Interviewer: What is the target, and where does the binder sit?

Designer: It is a globin from Bradyrhizobium archetypum. A 93-residue minibinder lays its second and third helices across a mostly helical surface and an adjoining loop. All structures and binding effects here are computed predictions, not laboratory measurements.

Interviewer: The target sequence is: MTASSNPIERSFELAAERCTDLTPLVYRRLFDMHPEARTMFRTEGSELVRGSMLALAIDALLDLAGERSGHFRLIGSEVYSHDAYGTPRKLFVAFFGIIAQTLRDVIEPDWSDDIDAAWRKLLGDIESLIAAQ

The starting binder is: GKEKEKAIEIIEEILELLEDAIEELEELKEEYEDNERVLDQVNFFIRFAKRLMENVKKKLSPDTSLKKLRAIYEEIRDTVERYFKIIKQIINQ

This is the structural model for those sequences.
Amino acid sequence: MTASSNPIERSFELAAERCTDLTPLVYRRLFDMHPEARTMFRTEGSELVRGSMLALAIDALLDLAGERSGHFRLIGSEVYSHDAYGTPRKLFVAFFGIIAQTLRDVIEPDWSDDIDAAWRKLLGDIESLIAAQ
Amino acid sequence: GKEKEKAIEIIEEILELLEDAIEELEELKEEYEDNERVLDQVNFFIRFAKRLMENVKKKLSPDTSLKKLRAIYEEIRDTVERYFKIIKQIINQ
Repeated sequence: MTASSNPIERSFELAAERCTDLTPLVYRRLFDMHPEARTMFRTEGSELVRGSMLALAIDALLDLAGERSGHFRLIGSEVYSHDAYGTPRKLFVAFFGIIAQTLRDVIEPDWSDDIDAAWRKLLGDIESLIAAQ
Repeated sequence: GKEKEKAIEIIEEILELLEDAIEELEELKEEYEDNERVLDQVNFFIRFAKRLMENVKKKLSPDTSLKKLRAIYEEIRDTVERYFKIIKQIINQ
């Protein structure tokens, strides 16, 4: 019978086969594209904090792409937390796009058309969710 | 040795800081059980703290330098303080 894994889950599964830890790749890309984000994290101790935050973001993405059982509400809480301390919502939205870009780079050439379409839809859903906060 | 014993002590202090934060957050859930915004934020911080404890246990060891361990402790302490300030802001709205 067919596997039930959706394209978002498949992209993370493929990345896990190729990369031990996405955290440095995601945050390097974030800081390269948005240097202002560096002021939001300490550089020397912050890998653990960054990794923990990325894990929560991935949990929310997988839930939003799947059953929407409640973990996606973490996105709203992260928006509120960042708004309270001045992080622009556009930078927060960009973070999820940077995750997608990082996965694409890691799993090339296996970034299929259905993975691409699913990620475009998911990022649109996230932008709508953040705008509704 | 002495340096490794101090490293272990700092790692344990980091974990205790996070465990204490989670306990305090669980108490807030009971106190504000009818406030969905507080509960959502508290649950977010609890999940974050638990993920951070997992990473501390996985990635820090007695071989980690004391300078790095102290920097990590201060960053985590500051992060916990920031999250409690956010919750207090929600409560005061």

How would mutating the binder's phenylalanine 48 to aspartate change engagement with the target?

Designer: It greatly weakens predicted engagement, so the parent sequence, our best so far, stays. Phe48 rests against the target's Val49, Ser52, Met53 and Leu56, whereas the mutant cannot be placed reliably. Burying a charge in that greasy patch is probably costly.

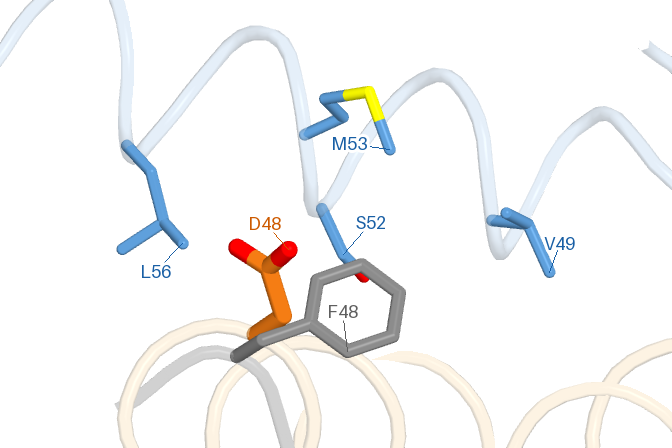
Phenylalanine 48 to aspartate, overlaid on the parent's pose, with the old side chain gray, the new orange, and target Val49, Ser52, Met53 and Leu56 blue. Dashes in these pictures mark polar contacts in a single prediction; some don't hold up in repeat predictions, and the text doesn't count them.

Interviewer: Does binding survive arginine 51 to histidine, leucine 52 to methionine, lysine 59 to leucine and isoleucine 72 to threonine?

Designer: Yes, and it is predicted to improve, making this the parent sequence. His51 trades a salt bridge with target Asp59 for a hydrogen bond and reaches target Leu56. Leu59 gives up a salt bridge to target Asp21, while the binder's Asn55, Val56 and Ile76 settle against target Leu48. Closer packing may outweigh the lost charge pairs, though no single mutation can take credit.

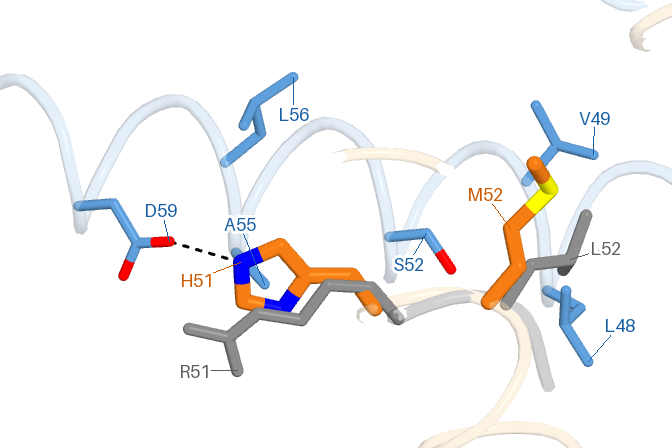
Arginine 51 to histidine and leucine 52 to methionine, beside target Leu48, Ser52, Leu56 and Asp59.

Interviewer: After phenylalanine 44 to tryptophan, methionine 52 to isoleucine, arginine 82 to glutamine and tyrosine 83 to leucine, how well does it bind?

Designer: Less well, the prediction says. Trp44 keeps the same neighbours, but Ile52 loses its packing against target Leu48 and Ser52, and Leu83 lets go of target Ser81. Those losses may explain it.

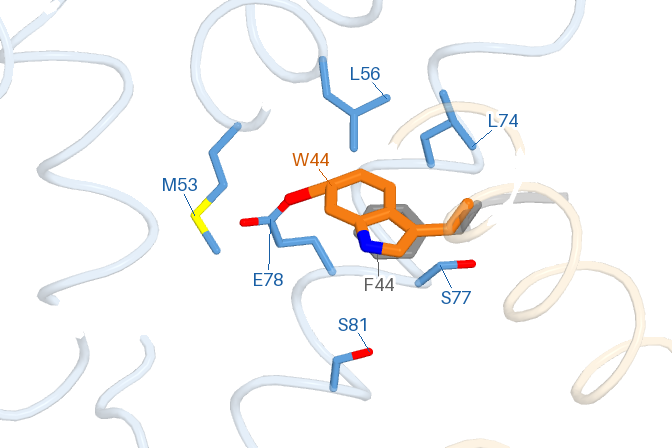
Phenylalanine 44 to tryptophan, beside target Leu56, Leu74, Ser77 and Glu78.

Interviewer: How would glutamine 41 to arginine, phenylalanine 44 to methionine, alanine 71 to glutamine and glutamate 75 to isoleucine change engagement?

Designer: They weaken modelled engagement. Arg41 reaches target Tyr80 but drops the hydrogen bond to target Ser81, and Met44 loses target Ser77. Ile75 adds contact with target Gly45, apparently too little to compensate.

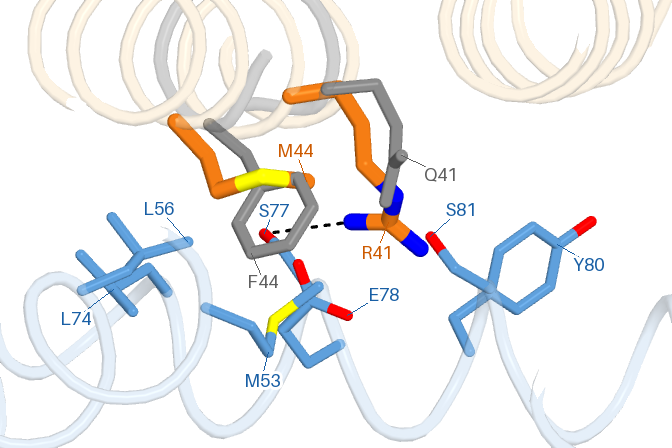
Phenylalanine 44 to methionine and glutamine 41 to arginine, near target Leu74, Ser77, Tyr80 and Ser81.

Interviewer: Does binding survive phenylalanine 44 to methionine, arginine 47 to glutamine, lysine 67 to glutamate and isoleucine 86 to arginine?

Designer: Yes, about intact in the prediction, though the mutant is not adopted. Met44 retains the ring's partners here. Gln47 loses a hydrogen bond to target His71, and Arg86 only grazes target Tyr80 and Ala84. The contacts don't explain why this costs so little.

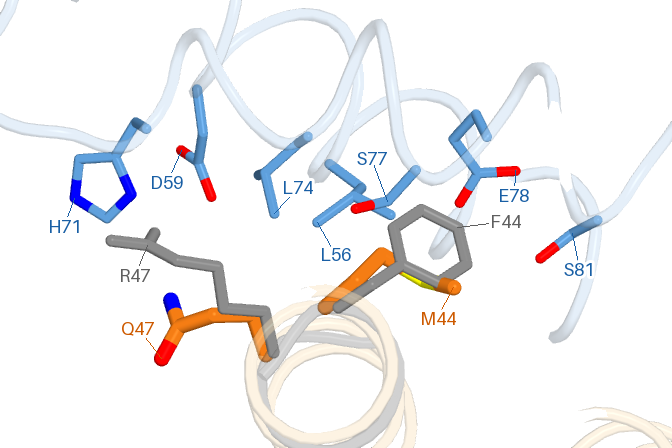
Phenylalanine 44 to methionine and arginine 47 to glutamine, near target Leu56, His71 and Leu74.

Interviewer: After glutamate 75 to methionine alone, how well does it bind?

Designer: It is expected to bind better, and becomes the parent sequence. Glu75 lies against only Ser46 of the target, while Met75 also reaches its Phe41, Arg42 and Val49. A flexible, nonpolar chain seems to fit the edge of this loop.

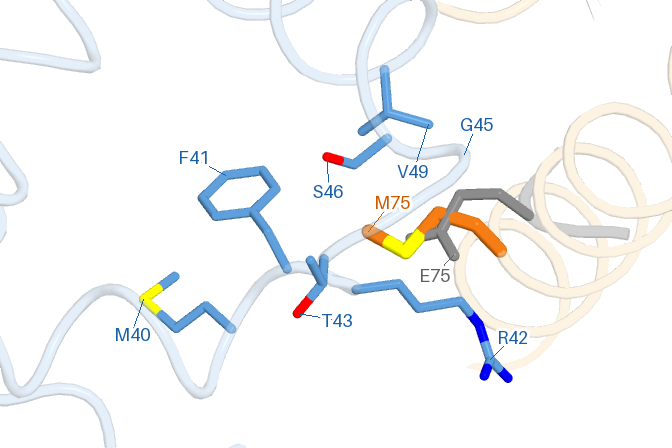
Glutamate 75 to methionine, beside target Phe41, Arg42, Ser46 and Val49.

Interviewer: How would glutamine 41 to tryptophan, leucine 59 to phenylalanine, lysine 67 to tyrosine and glutamate 74 to aspartate change engagement?

Designer: They weaken it sharply in the model, leaving no trustworthy complex. In the parent sequence, Gln41 hydrogen-bonds to target Ser81 and Glu74 pairs with target Arg42. A bulky ring and a shortened acid could disrupt both.

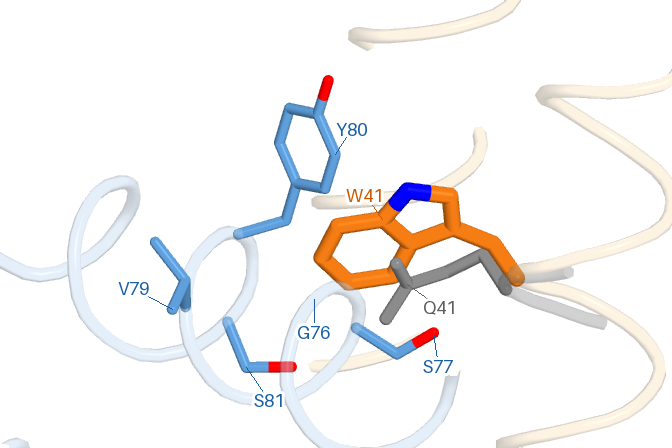
Glutamine 41 to tryptophan, overlaid on the parent's pose, near target Ser77, Tyr80 and Ser81.

Interviewer: Does binding survive aspartate 40 to serine, phenylalanine 44 to tyrosine, phenylalanine 45 to leucine and arginine 47 to glutamate intact?

Designer: No, predicted binding is much weaker. Tyr44 gains a hydrogen bond to target Glu78, but Ser40 forfeits the salt bridge with target Arg73. Glu47 also brings negative charge near target Asp59, which may repel it.

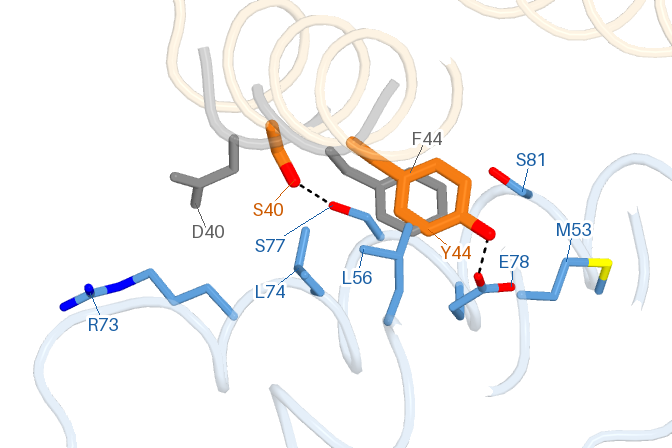
Phenylalanine 44 to tyrosine and aspartate 40 to serine, near target Arg73, Ser77 and Glu78.

Interviewer: After phenylalanine 44 to leucine alone, how well does it bind?

Designer: Less well than before, by prediction. Leu44 still meets the target's Leu74, Ser77 and Glu78, but no longer its Leu56. Phenylalanine, methionine, tyrosine and tryptophan all span that distance, suggesting that reach matters as well as greasiness.

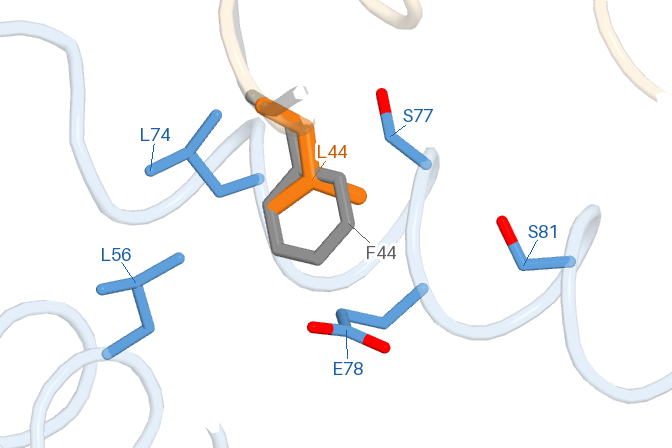
Phenylalanine 44 to leucine, beside target Leu56, Leu74, Ser77 and Glu78.

Interviewer: How would leucine 59 to valine, alanine 71 to leucine, arginine 82 to lysine and glutamine 89 to leucine change engagement?

Designer: They greatly weaken computed engagement, and the binder's placement becomes uncertain. Beforehand, Ala71 sits against target Glu44 and Arg82 against target Tyr85. Leucine might crowd the loop where alanine fits, but the cause is unresolved.

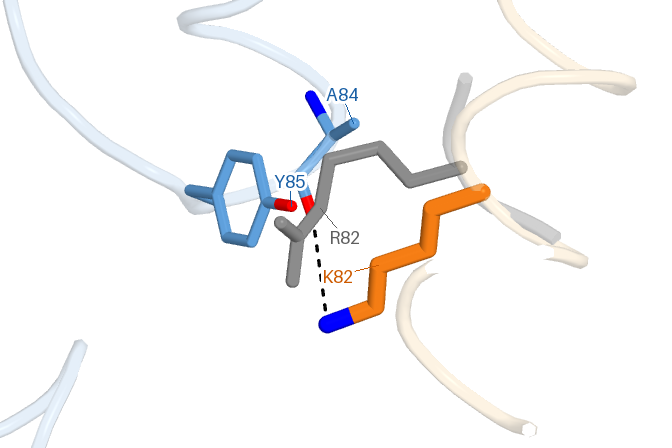
Arginine 82 to lysine, near target Ala84 and Tyr85.

Interviewer: Does binding survive leucine 39 to serine, lysine 68 to glutamate, methionine 75 to glutamate and arginine 82 to phenylalanine?

Designer: Yes, and modelled binding improves, so this is now the parent sequence. Phe82 covers target Ser81 as well as Tyr85, plausibly a good setting for a ring. Glu68 exchanges a salt bridge with target Glu47 for contact with target Gly45 and Ser46, and the binder's Thr72 now hydrogen-bonds to that serine. Ser39 stays off the interface. The restored Glu75 keeps target Arg42 and Val49, but since methionine wins the isolated comparison, the other mutations may be carrying it.

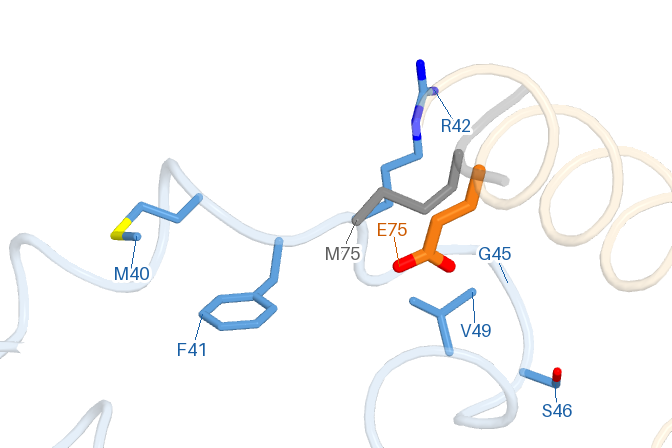
Methionine 75 to glutamate, beside target Phe41, Arg42, Ser46 and Val49.

Interviewer: After isoleucine 86 to leucine, how well does it bind?

Designer: It is predicted to bind less well. Leu86 keeps target Tyr80 and adds Ser81, but farther along the helix the binder's Glu68 and Ala71 lose the target's loop. The different branching may tilt the helix, so a local gain is paid for elsewhere.

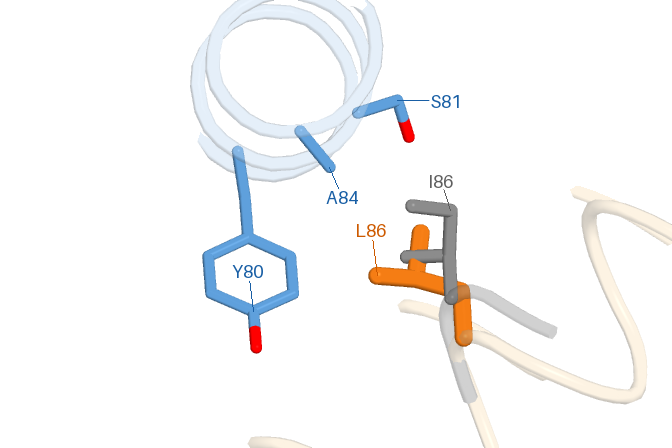
Isoleucine 86 to leucine, beside target Tyr80, Ser81 and Ala84.

Interviewer: How would serine 39 to valine, glutamine 41 to histidine, histidine 51 to lysine and threonine 79 to isoleucine change engagement?

Designer: They weaken predicted engagement by a wide margin. His41 leans on target Ser77 and Tyr80 without glutamine's hydrogen bond to Ser81. Lys51 forms a salt bridge with target Asp59 while the binder's Arg47 loses its own, so the new pair may merely displace the old.

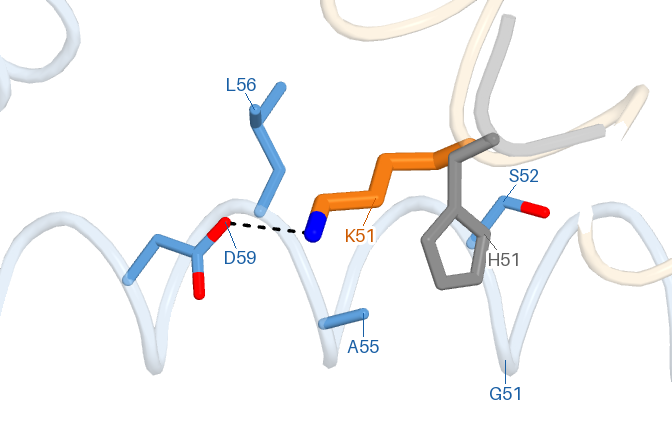
Histidine 51 to lysine, beside target Ser52, Ala55, Leu56 and Asp59.

Interviewer: Does binding survive glutamine 41 to asparagine, phenylalanine 48 to tryptophan, lysine 67 to alanine and glutamate 68 to leucine intact?

Designer: No, it is expected to weaken severely, and no dependable arrangement emerges. Tryptophan may be too large for Phe48's place against target Ser52, Met53 and Leu56, and Asn41 too short to reach target Ser81.

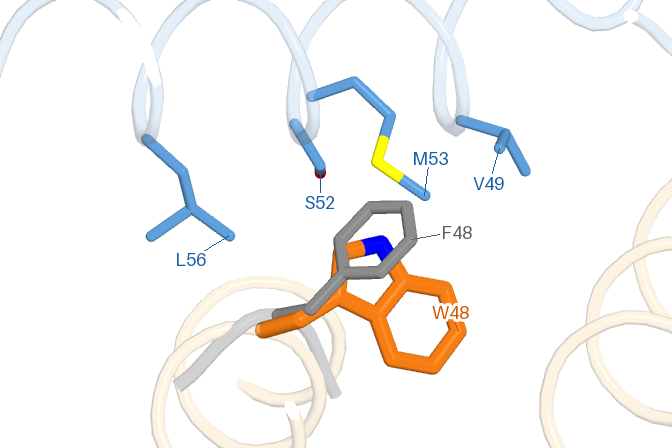
Phenylalanine 48 to tryptophan, near target Val49, Ser52, Met53 and Leu56.

Interviewer: After glutamate 36 to arginine, phenylalanine 48 to tyrosine, asparagine 55 to phenylalanine and glutamine 89 to methionine, how well does it bind?

Designer: Far less well in the prediction, which cannot position it convincingly. Glu36 normally pairs with target Arg73, so arginine could turn attraction into repulsion. Tyr48 may also push a hydroxyl into a largely nonpolar patch.

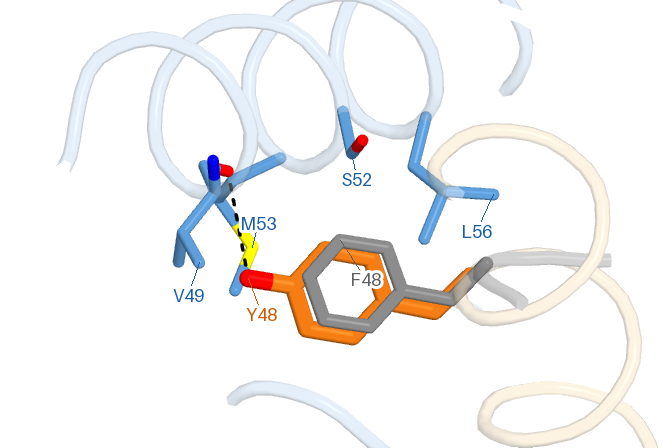
Phenylalanine 48 to tyrosine, near target Val49, Ser52, Met53 and Leu56.

Interviewer: How would glutamine 41 to histidine, asparagine 43 to aspartate, threonine 72 to isoleucine and phenylalanine 82 to lysine change engagement?

Designer: They weaken modelled engagement greatly. Ile72 has no hydroxyl and loses the hydrogen bonding to target Ser46, while His41 and Lys82 both give up target Ser81. The binder probably loosens at both ends of the site.

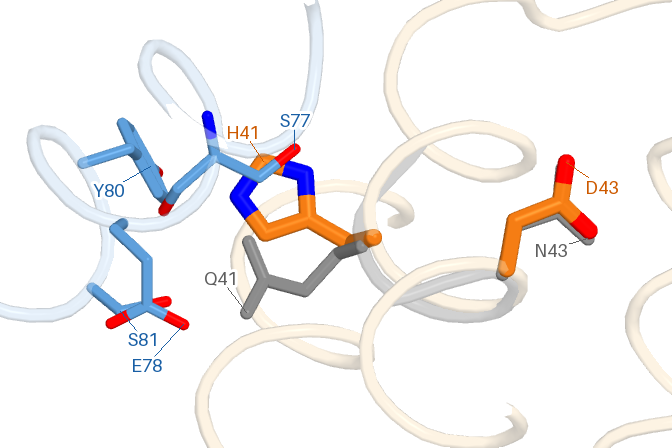
Glutamine 41 to histidine and asparagine 43 to aspartate, near target Ser77, Tyr80 and Ser81.

Interviewer: Does binding survive phenylalanine 48 to threonine, leucine 59 to glutamine, glutamate 68 to leucine and aspartate 78 to isoleucine intact?

Designer: No, computed binding falls steeply, with no clear docking position. Threonine likely leaves a gap where the ring meets target Met53 and Leu56, and isoleucine cannot replace Asp78's salt bridge with target Arg42.

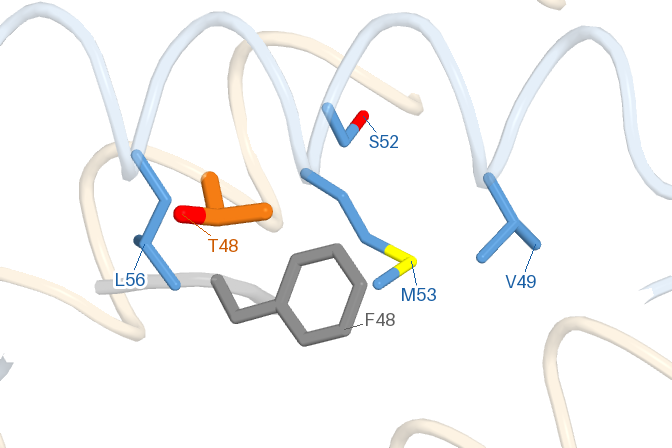
Phenylalanine 48 to threonine, near target Val49, Ser52, Met53 and Leu56.

Interviewer: After phenylalanine 82 to methionine, how well does it bind?

Designer: Less well, according to the model. Met82 keeps target Tyr85 but loses Ser81. Because this mutation comes alone, it supports the idea that a broad, flat ring bridges those residues better than a flexible chain.

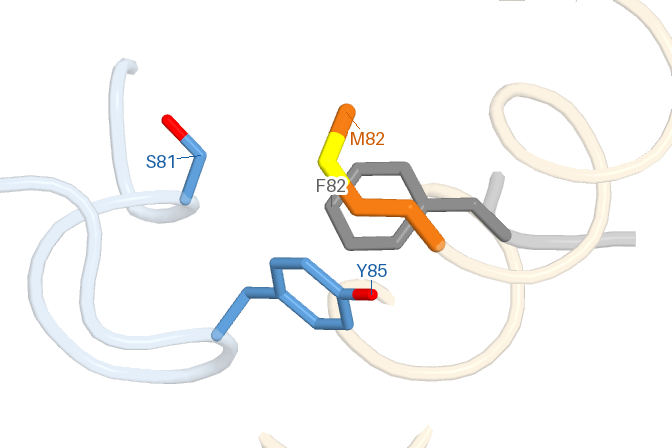
Phenylalanine 82 to methionine, beside target Ser81 and Tyr85.

Interviewer: How would leucine 59 to isoleucine, threonine 72 to aspartate, isoleucine 76 to leucine and aspartate 78 to asparagine change engagement?

Designer: They weaken predicted engagement. Asp72 stays against target Leu48 but lacks threonine's hydrogen bonding to target Ser46, and neutral Asn78 loses the salt bridge with target Arg42. A looser hold on the loop is a plausible cause.

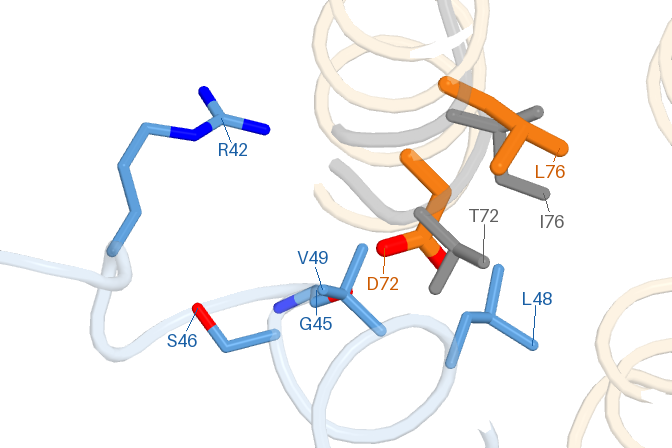
Threonine 72 to aspartate and isoleucine 76 to leucine, near target Arg42, Ser46, Leu48 and Val49.

Interviewer: Which design comes out best overall?

Designer: The mutant that introduces Ser39, Glu68 and Phe82, inherits His51, Met52, Leu59 and Thr72, and restores Glu75. It is predicted to bind far better than the starting binder, with a confidently modelled interface.

Its sequence is: GKEKEKAIEIIEEILELLEDAIEELEELKEEYEDNERVSDQVNFFIRFAKHMMENVKKLLSPDTSLKELRATYEEIRDTVEFYFKIIKQIINQ

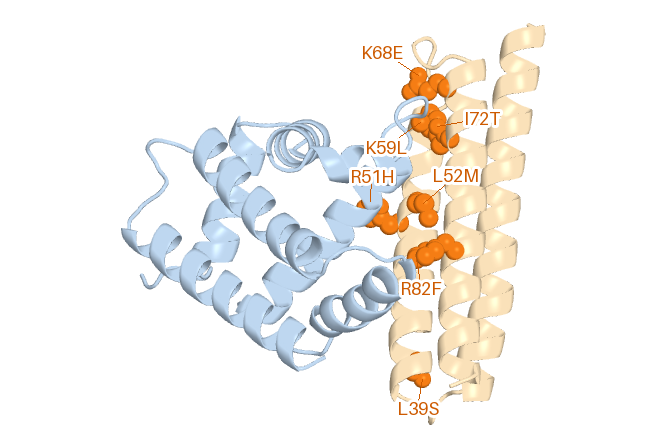
The final complex, with the target pale blue, the binder pale orange and side chains that differ from the start as orange spheres.

Interviewer: So what does this target want from a binder?

Designer: The predictions favor a nonpolar centre on the second helix: Phe48 against target Met53 and Leu56, and Phe44 spanning target Leu56 and Leu74, with methionine tolerated at 44 in one combination. Nearby, Met52 and Val56 cover target Leu48. Around that centre they favor matched polar partners, with the binder's Glu36, Gln41, Arg47 and His51 meeting the target's Arg73, Ser81, Asp59 and Ser52, respectively.

On the third helix, they favor Phe82 across target Ser81 and Tyr85, Ile86 on target Tyr80, Thr72's hydroxyl at target Ser46, and an acid at 78 facing target Arg42. Position 75 suits methionine, although the best design has glutamate.

They disfavor aspartate at 48, leucine at 44 or 86, and methionine at 82, each seen in isolation. Every other mutant replacing Phe48, and every one replacing Gln41 or Thr72, also fares worse, but those carry several mutations, so that advice is less certain.